A nanobody design against the molybdopterin synthase sulfur carrier subunit

The starting design is a 119-residue nanobody (VHH) that sits against the molybdopterin synthase sulfur carrier subunit from leotiomyceta, using its framework as well as all three CDR loops. All structures and outcomes here are computed, so each verdict reflects a predicted interface score and not a measured affinity.

Target sequence: MASKKAPTGHFSILYFAAASTFTGKTSEHLPAPIKACDLFDTLEDRYPGIKGKVLASCAVTVDLEYIDINEGDAADLERVIQEGDEVAIIPPVSSG

Starting design: QVQLVESGGGVVQPGRSLRLSCAASGFTLSSYIMGWYRQAPGKQRELVAYISDDDDTIRYADSVKGRFTISRDNSKNTMYLQMNSLKPEDTAVYYCARLAGKDPDQIYWGQGTQVTVSS

Residues are numbered sequentially along each chain, not by an antibody scheme. Target Phe16 is surrounded by binder Ile33, Leu47, Tyr50, Leu99 and Ala100, some of which also reach target Leu14 and Leu64. Framework residues Tyr37 and Trp109 rest on target Val93. Binder Tyr50 hydrogen-bonds to target Glu86, binder Arg59 forms salt bridges with target Asp63 and Glu86, and the CDR3 backbone hydrogen-bonds to target Ala17 and Ser20. Each trial makes one or more swaps in the running best, initially this design.

Trial 1 makes the swap Asp53→Trp in CDR2, where the aspartate only grazes target Lys4. Predicted affinity is far lower, and the variant cannot be placed on the target with confidence. A bulky indole may fit poorly where a small acidic group lay beside a lysine.

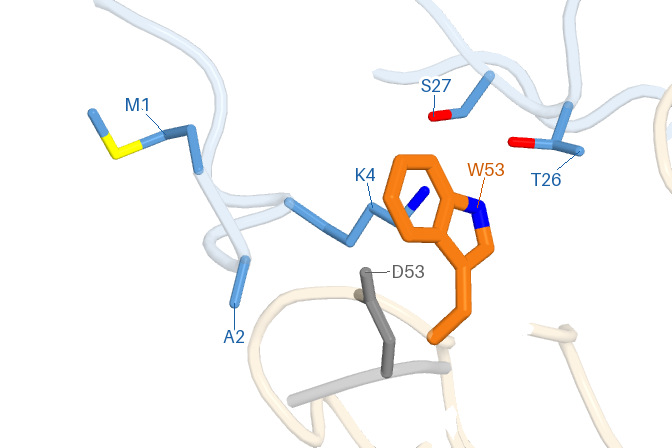
Asp53→Trp laid onto the earlier design's pose, with the old side chain in gray, the new one in orange and target residues, including Lys4, Thr26 and Ser27, in blue. Here and below, any dashes link polar atoms that lie close in one sampled model; the discussion ignores those that don't recur across predictions.

Trial 2 combines Asp53→Glu/Ile107→Thr, at positions in marginal contact with target Lys4 and Ala17, respectively. The pair is predicted to weaken binding. No reliable pose emerges, and the effect of lengthening the CDR2 acid cannot be separated from that of making the CDR3 residue smaller and more polar.

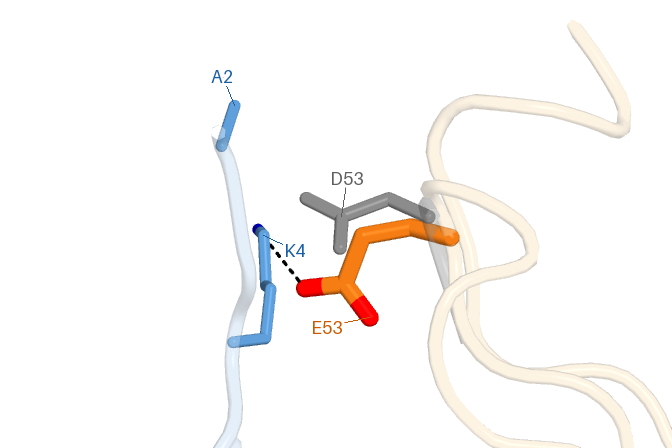
Asp53→Glu beside target Ala2 and Lys4.

In trial 3, Tyr50→Phe removes the hydroxyl from a CDR2 residue that lies against target Leu14, Phe16, Leu64 and Glu86 and hydrogen-bonds to the last of these. Predicted affinity decreases sharply, and the binding mode becomes uncertain. Because the ring is retained, the hydroxyl's bond to the target carboxylate is probably an important anchor.

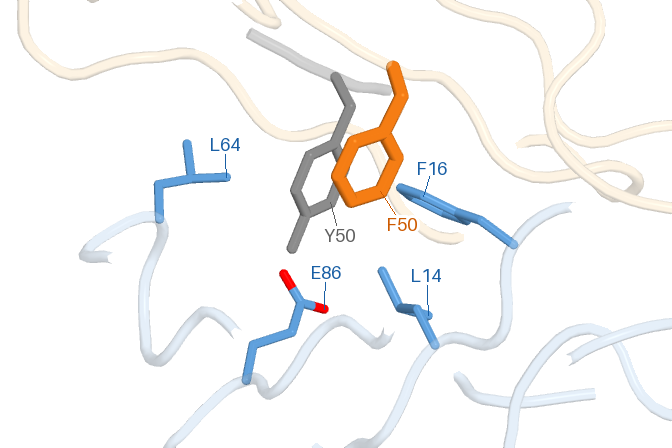
Tyr50→Phe among target Leu14, Phe16, Leu64 and Glu86.

Trial 4 tests Ile33→Pro/Thr57→Asn. The CDR1 isoleucine presses against target Leu14 and Phe16, while the CDR2 threonine just reaches target Lys4 and Glu86. The variant is far inferior by the score and has no dependable placement. Proline could cost hydrophobic contact and distort the backbone, although its share of the effect is not isolated.

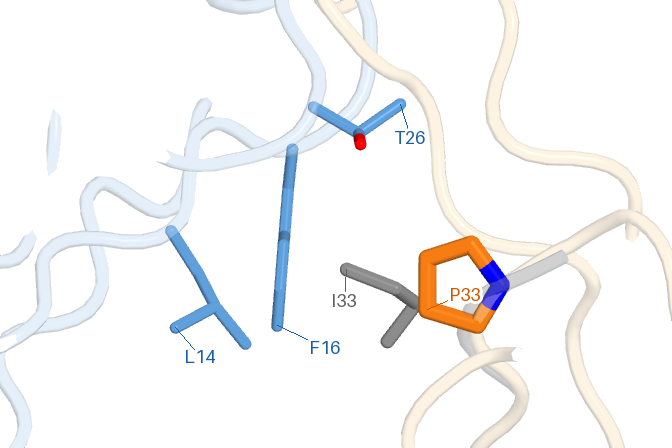
Ile33→Pro superimposed on the earlier design's pose, with target Leu14, Phe16 and Thr26.

Trial 5 introduces Leu99→Phe in CDR3. The leucine's side chain meets target Phe16, and its backbone hydrogen-bonds to that of target Ala17. The swap is predicted to be strongly deleterious. With no trustworthy pose to inspect, one plausible reading is that the larger, rigid ring cannot fit while that backbone bond is kept.

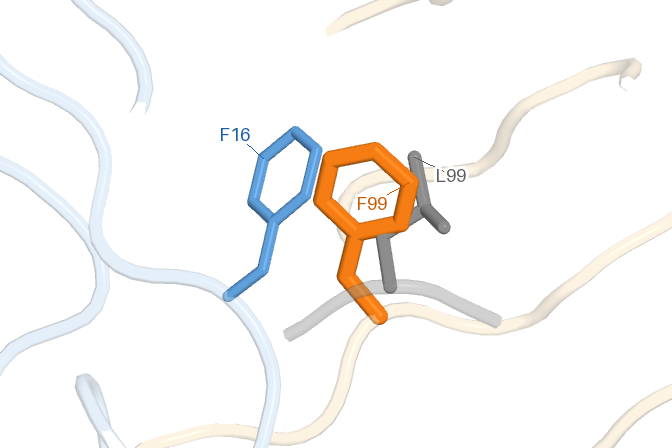
Leu99→Phe laid onto the earlier design's pose, next to target Phe16.

Trial 6, still on the starting design, makes Ile107→Phe at a CDR3 position that only brushes target Ala17. Predicted affinity increases, and the variant becomes the running best. The new ring lies against target Phe16, Ala17 and Pro91. It appears to cover a nonpolar patch beyond the isoleucine's reach, and aromatic rings generally pair well with both phenylalanine and proline.

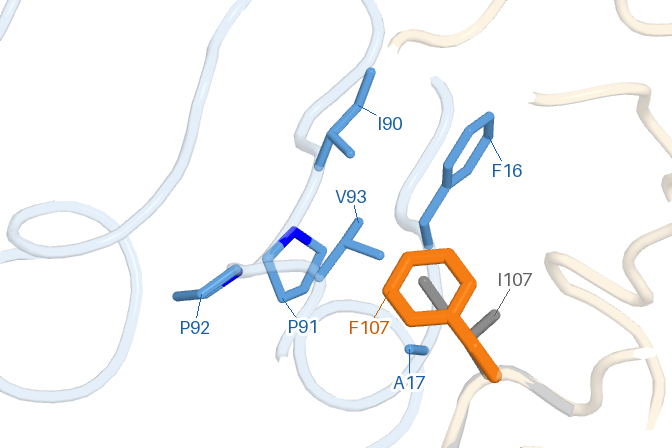
Ile107→Phe with target Phe16, Ala17 and the stretch from Ile90 to Val93.

In trial 7, Phe107→Leu puts an aliphatic side chain in place of the ring touching target Phe16, Ala17 and Pro91. Predicted affinity is lower, so phenylalanine stays. Leucine keeps only the Ala17 contact, and binder Arg45 loses its contact with target Val93. A close approach of like charges, binder Asp62 and target Glu65, also disappears but evidently does not compensate. The position seems to need size and a flat face as well as hydrophobicity.

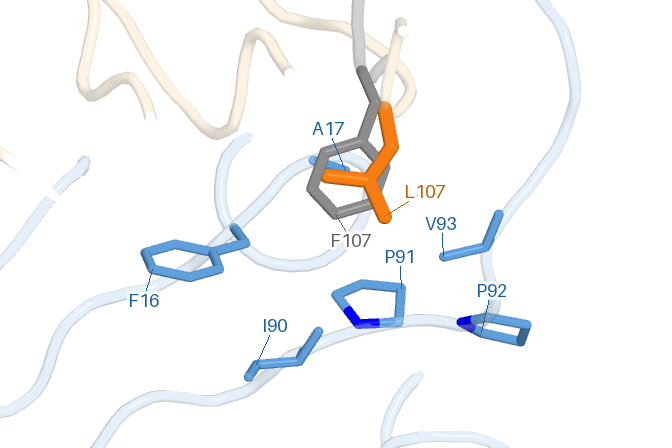
Phe107→Leu near target Phe16, Ala17, Pro91 and Val93.

Trial 8 applies Gly101→Gln to a CDR3 glycine that, in the running best, lightly touches target Thr26. This is predicted to weaken binding greatly, and no well-defined complex results. There may be too little room for the side chain, or the loop may need a backbone conformation that favors glycine.

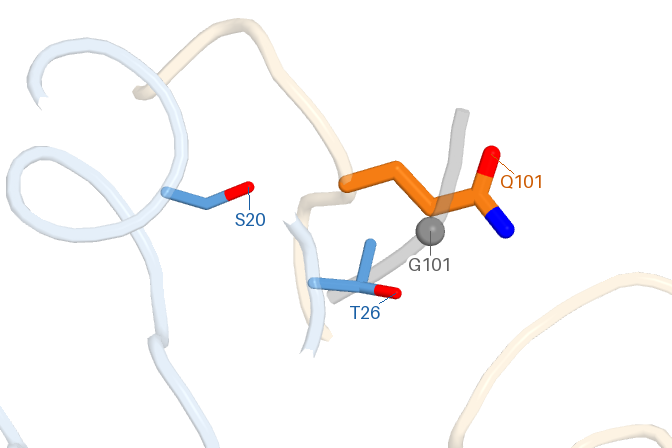
Gly101→Gln beside target Ser20 and Thr26.

Trial 9 makes Thr57→Arg in CDR2, where the threonine now rests against target Glu86. The variant is superior by the score and is carried forward. The arginine forms a salt bridge with Glu86, lies along target Lys4, and hydrogen-bonds to the Lys4 backbone and to target Ser12. Its length and positive charge probably suit this polar edge of the site, converting a simple contact into a charge pair.

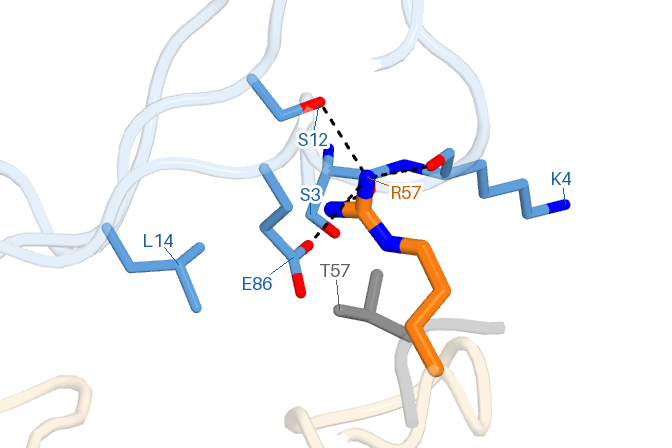
Thr57→Arg with target Ser3, Lys4, Ser12, Leu14 and Glu86.

Trial 10 brings together Asp53→Glu/Leu99→Phe. The aspartate at this stage skims target Thr26, and the leucine retains its contact with target Phe16 and its backbone bond to target Ala17. Predicted affinity is much lower, with no convincing pose. The phenylalanine is the likelier cause, given its result alone in trial 5, but the glutamate may contribute.

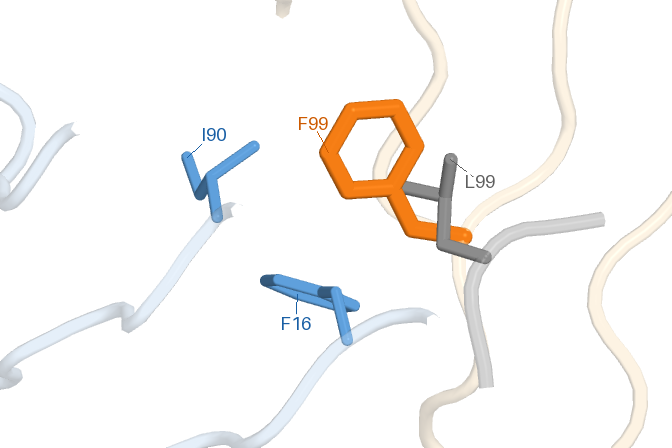
Leu99→Phe near target Phe16 and Ile90.

In trial 11, Gln106→Glu adds a negative charge to a CDR3 residue in faint contact with target Ala17. The swap is predicted to be deleterious. Glutamate touches Ala17 just as faintly, and the backbone of binder Pro104 gains a hydrogen bond to target Ser20, so the contacts do not explain the result.

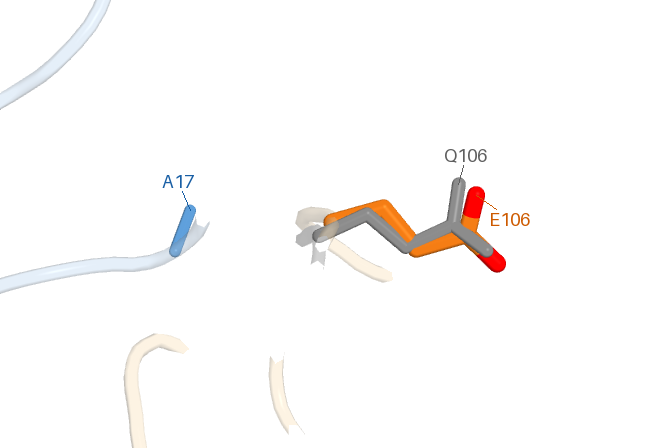
Gln106→Glu next to target Ala17.

Trial 12 tests Gly101→Ala, adding a methyl group where the glycine grazes target Ser20 and Thr26. Predicted affinity decreases steeply. Alanine keeps only the slight Thr26 contact, and although binder Leu47 gains a backbone hydrogen bond to target Tyr66, binder Phe107 comes away from target Phe16 and Pro91. This suggests that even a small side chain can shift CDR3 and disturb packing further along the loop.

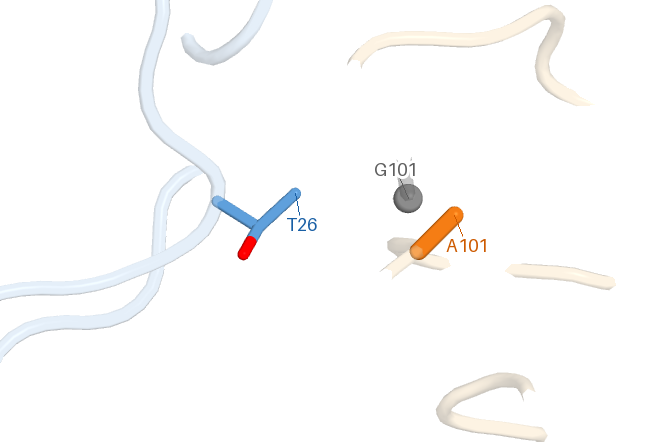
Gly101→Ala beside target Thr26.

Trial 13 makes Gly101→Arg, placing a long, charged side chain at the same spot by target Ser20 and Thr26. By the score, the variant is far inferior. Its position on the target is unresolved, as with glutamine, which again points to limited space or a constrained backbone.

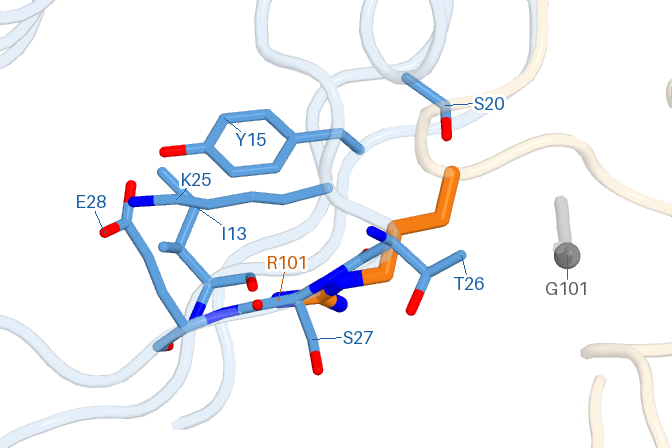
Gly101→Arg superimposed on the earlier design's pose, with target residues including Tyr15, Ser20, Thr26 and Glu28.

In trial 14, Gly101→Ser gives a small polar side chain to the residue bordering target Ser20 and Thr26. Predicted affinity is lower, though by less than with alanine. Serine preserves both light contacts, while binder Asp55 loses its contact with target Lys4. Since serine is no smaller than alanine, bulk alone is unlikely to explain the preference for glycine.

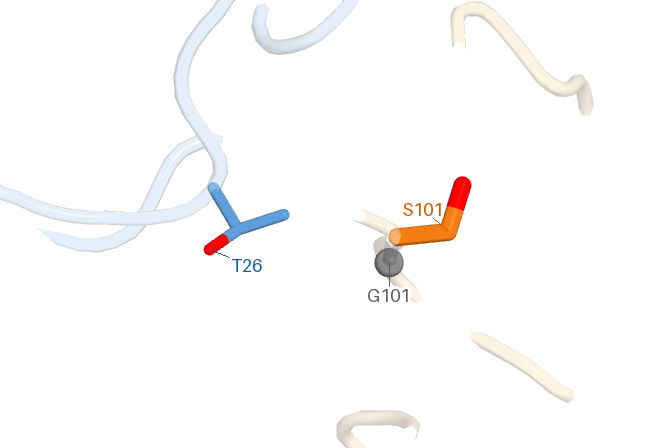
Gly101→Ser next to target Thr26.

Trial 15 pairs Ser52→Ala/Pro104→Val. The CDR2 serine has no consistent target contact, and the backbone of the CDR3 proline hydrogen-bonds to target Thr21. Together the swaps are predicted to strengthen binding, and both enter the running best. Ala52 just reaches target Leu14, and Val104 brushes target Ala17, Ser20 and Thr21 without the hydrogen bond. Binder Arg59 also loses its salt bridge to target Glu86. Added nonpolar contact or a less restricted loop might help, but the contacts offer no clear explanation, and neither swap can be credited alone.

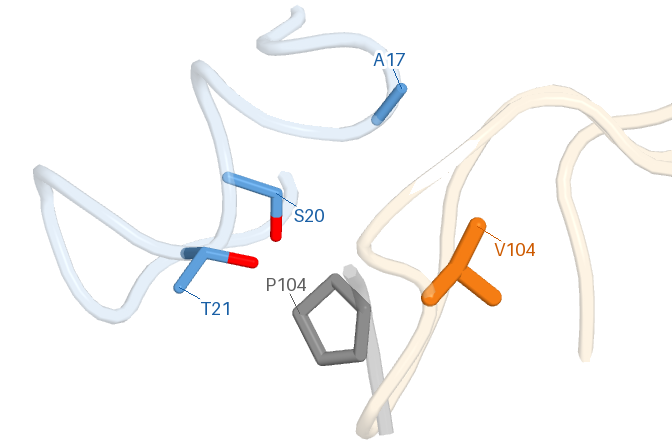
Pro104→Val with target Ala17, Ser20 and Thr21.

Trial 16 introduces Tyr32→Phe/Gly101→Phe. The CDR1 tyrosine makes no persistent contact with the target, and the glycine still skims target Ser20 and Thr26. Predicted affinity is far lower, and neither swap is kept. Phe32 stays off the interface, while the Phe101 backbone hydrogen-bonds to Ser20. Binder Ala100 and Asp105 gain contacts with target Thr26 and Ala18, respectively, but binder Tyr50 parts from target Phe16. Peripheral gains may have come at the expense of central packing, and the earlier single swaps make position 101 the main suspect.

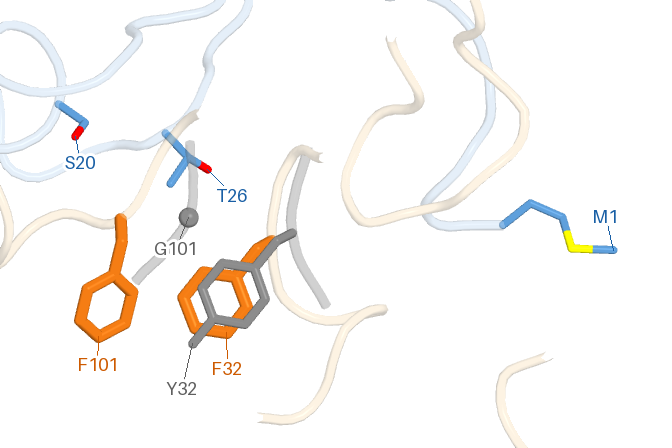
Tyr32→Phe/Gly101→Phe with target Met1, Ser20 and Thr26.

The overall best is the design from trial 15, which carries Ser52→Ala/Thr57→Arg/Pro104→Val/Ile107→Phe. Its predicted affinity is far higher than that of the starting design, and its interface is modelled with confidence.

Final design: QVQLVESGGGVVQPGRSLRLSCAASGFTLSSYIMGWYRQAPGKQRELVAYIADDDDRIRYADSVKGRFTISRDNSKNTMYLQMNSLKPEDTAVYYCARLAGKDVDQFYWGQGTQVTVSS

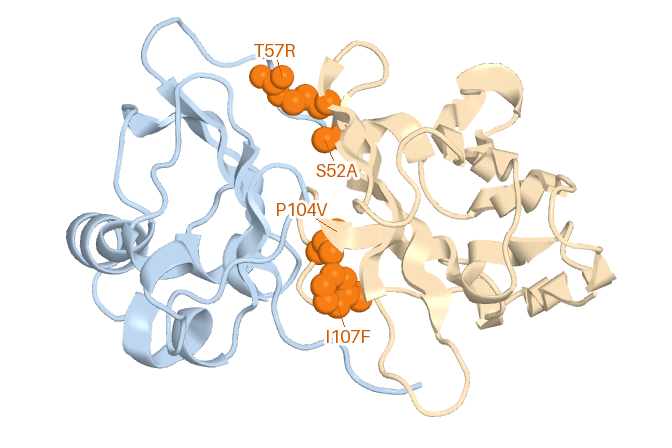
The whole final complex, with the target in pale blue, the binder in pale orange and the side chains that differ from the start as orange spheres.

The predictions favor a binder that encloses target Phe16 and its nonpolar neighbors with closely fitting side chains. Binder Ile33, Tyr50, Leu99, Ala100 and Phe107 all meet that ring, while framework Leu47 covers target Leu64 and framework Tyr37, Arg45 and Trp109 cover target Val93. Shape matters at each position: binder residue 107 does better as phenylalanine, which also reaches target Ala17, Pro91 and Val93, than as leucine or isoleucine, whereas residue 99 does better as leucine than as phenylalanine.

At the target's acidic edge, the predictions favor hydrogen-bond donors and positive charge, with the binder's Tyr50 hydroxyl and Arg57 engaging target Glu86 and its Arg59 pairing with target Asp63. They also favor keeping glycine at binder position 101 and taking Ala52 and Val104 as a pair. The binder changes they argue against are removal of the Tyr50 hydroxyl, any tested side chain at 101, phenylalanine at 99, tryptophan at 53 and glutamate at 106. Proline at 33 and glutamate at 53 are also suspect, although each appears only alongside another swap.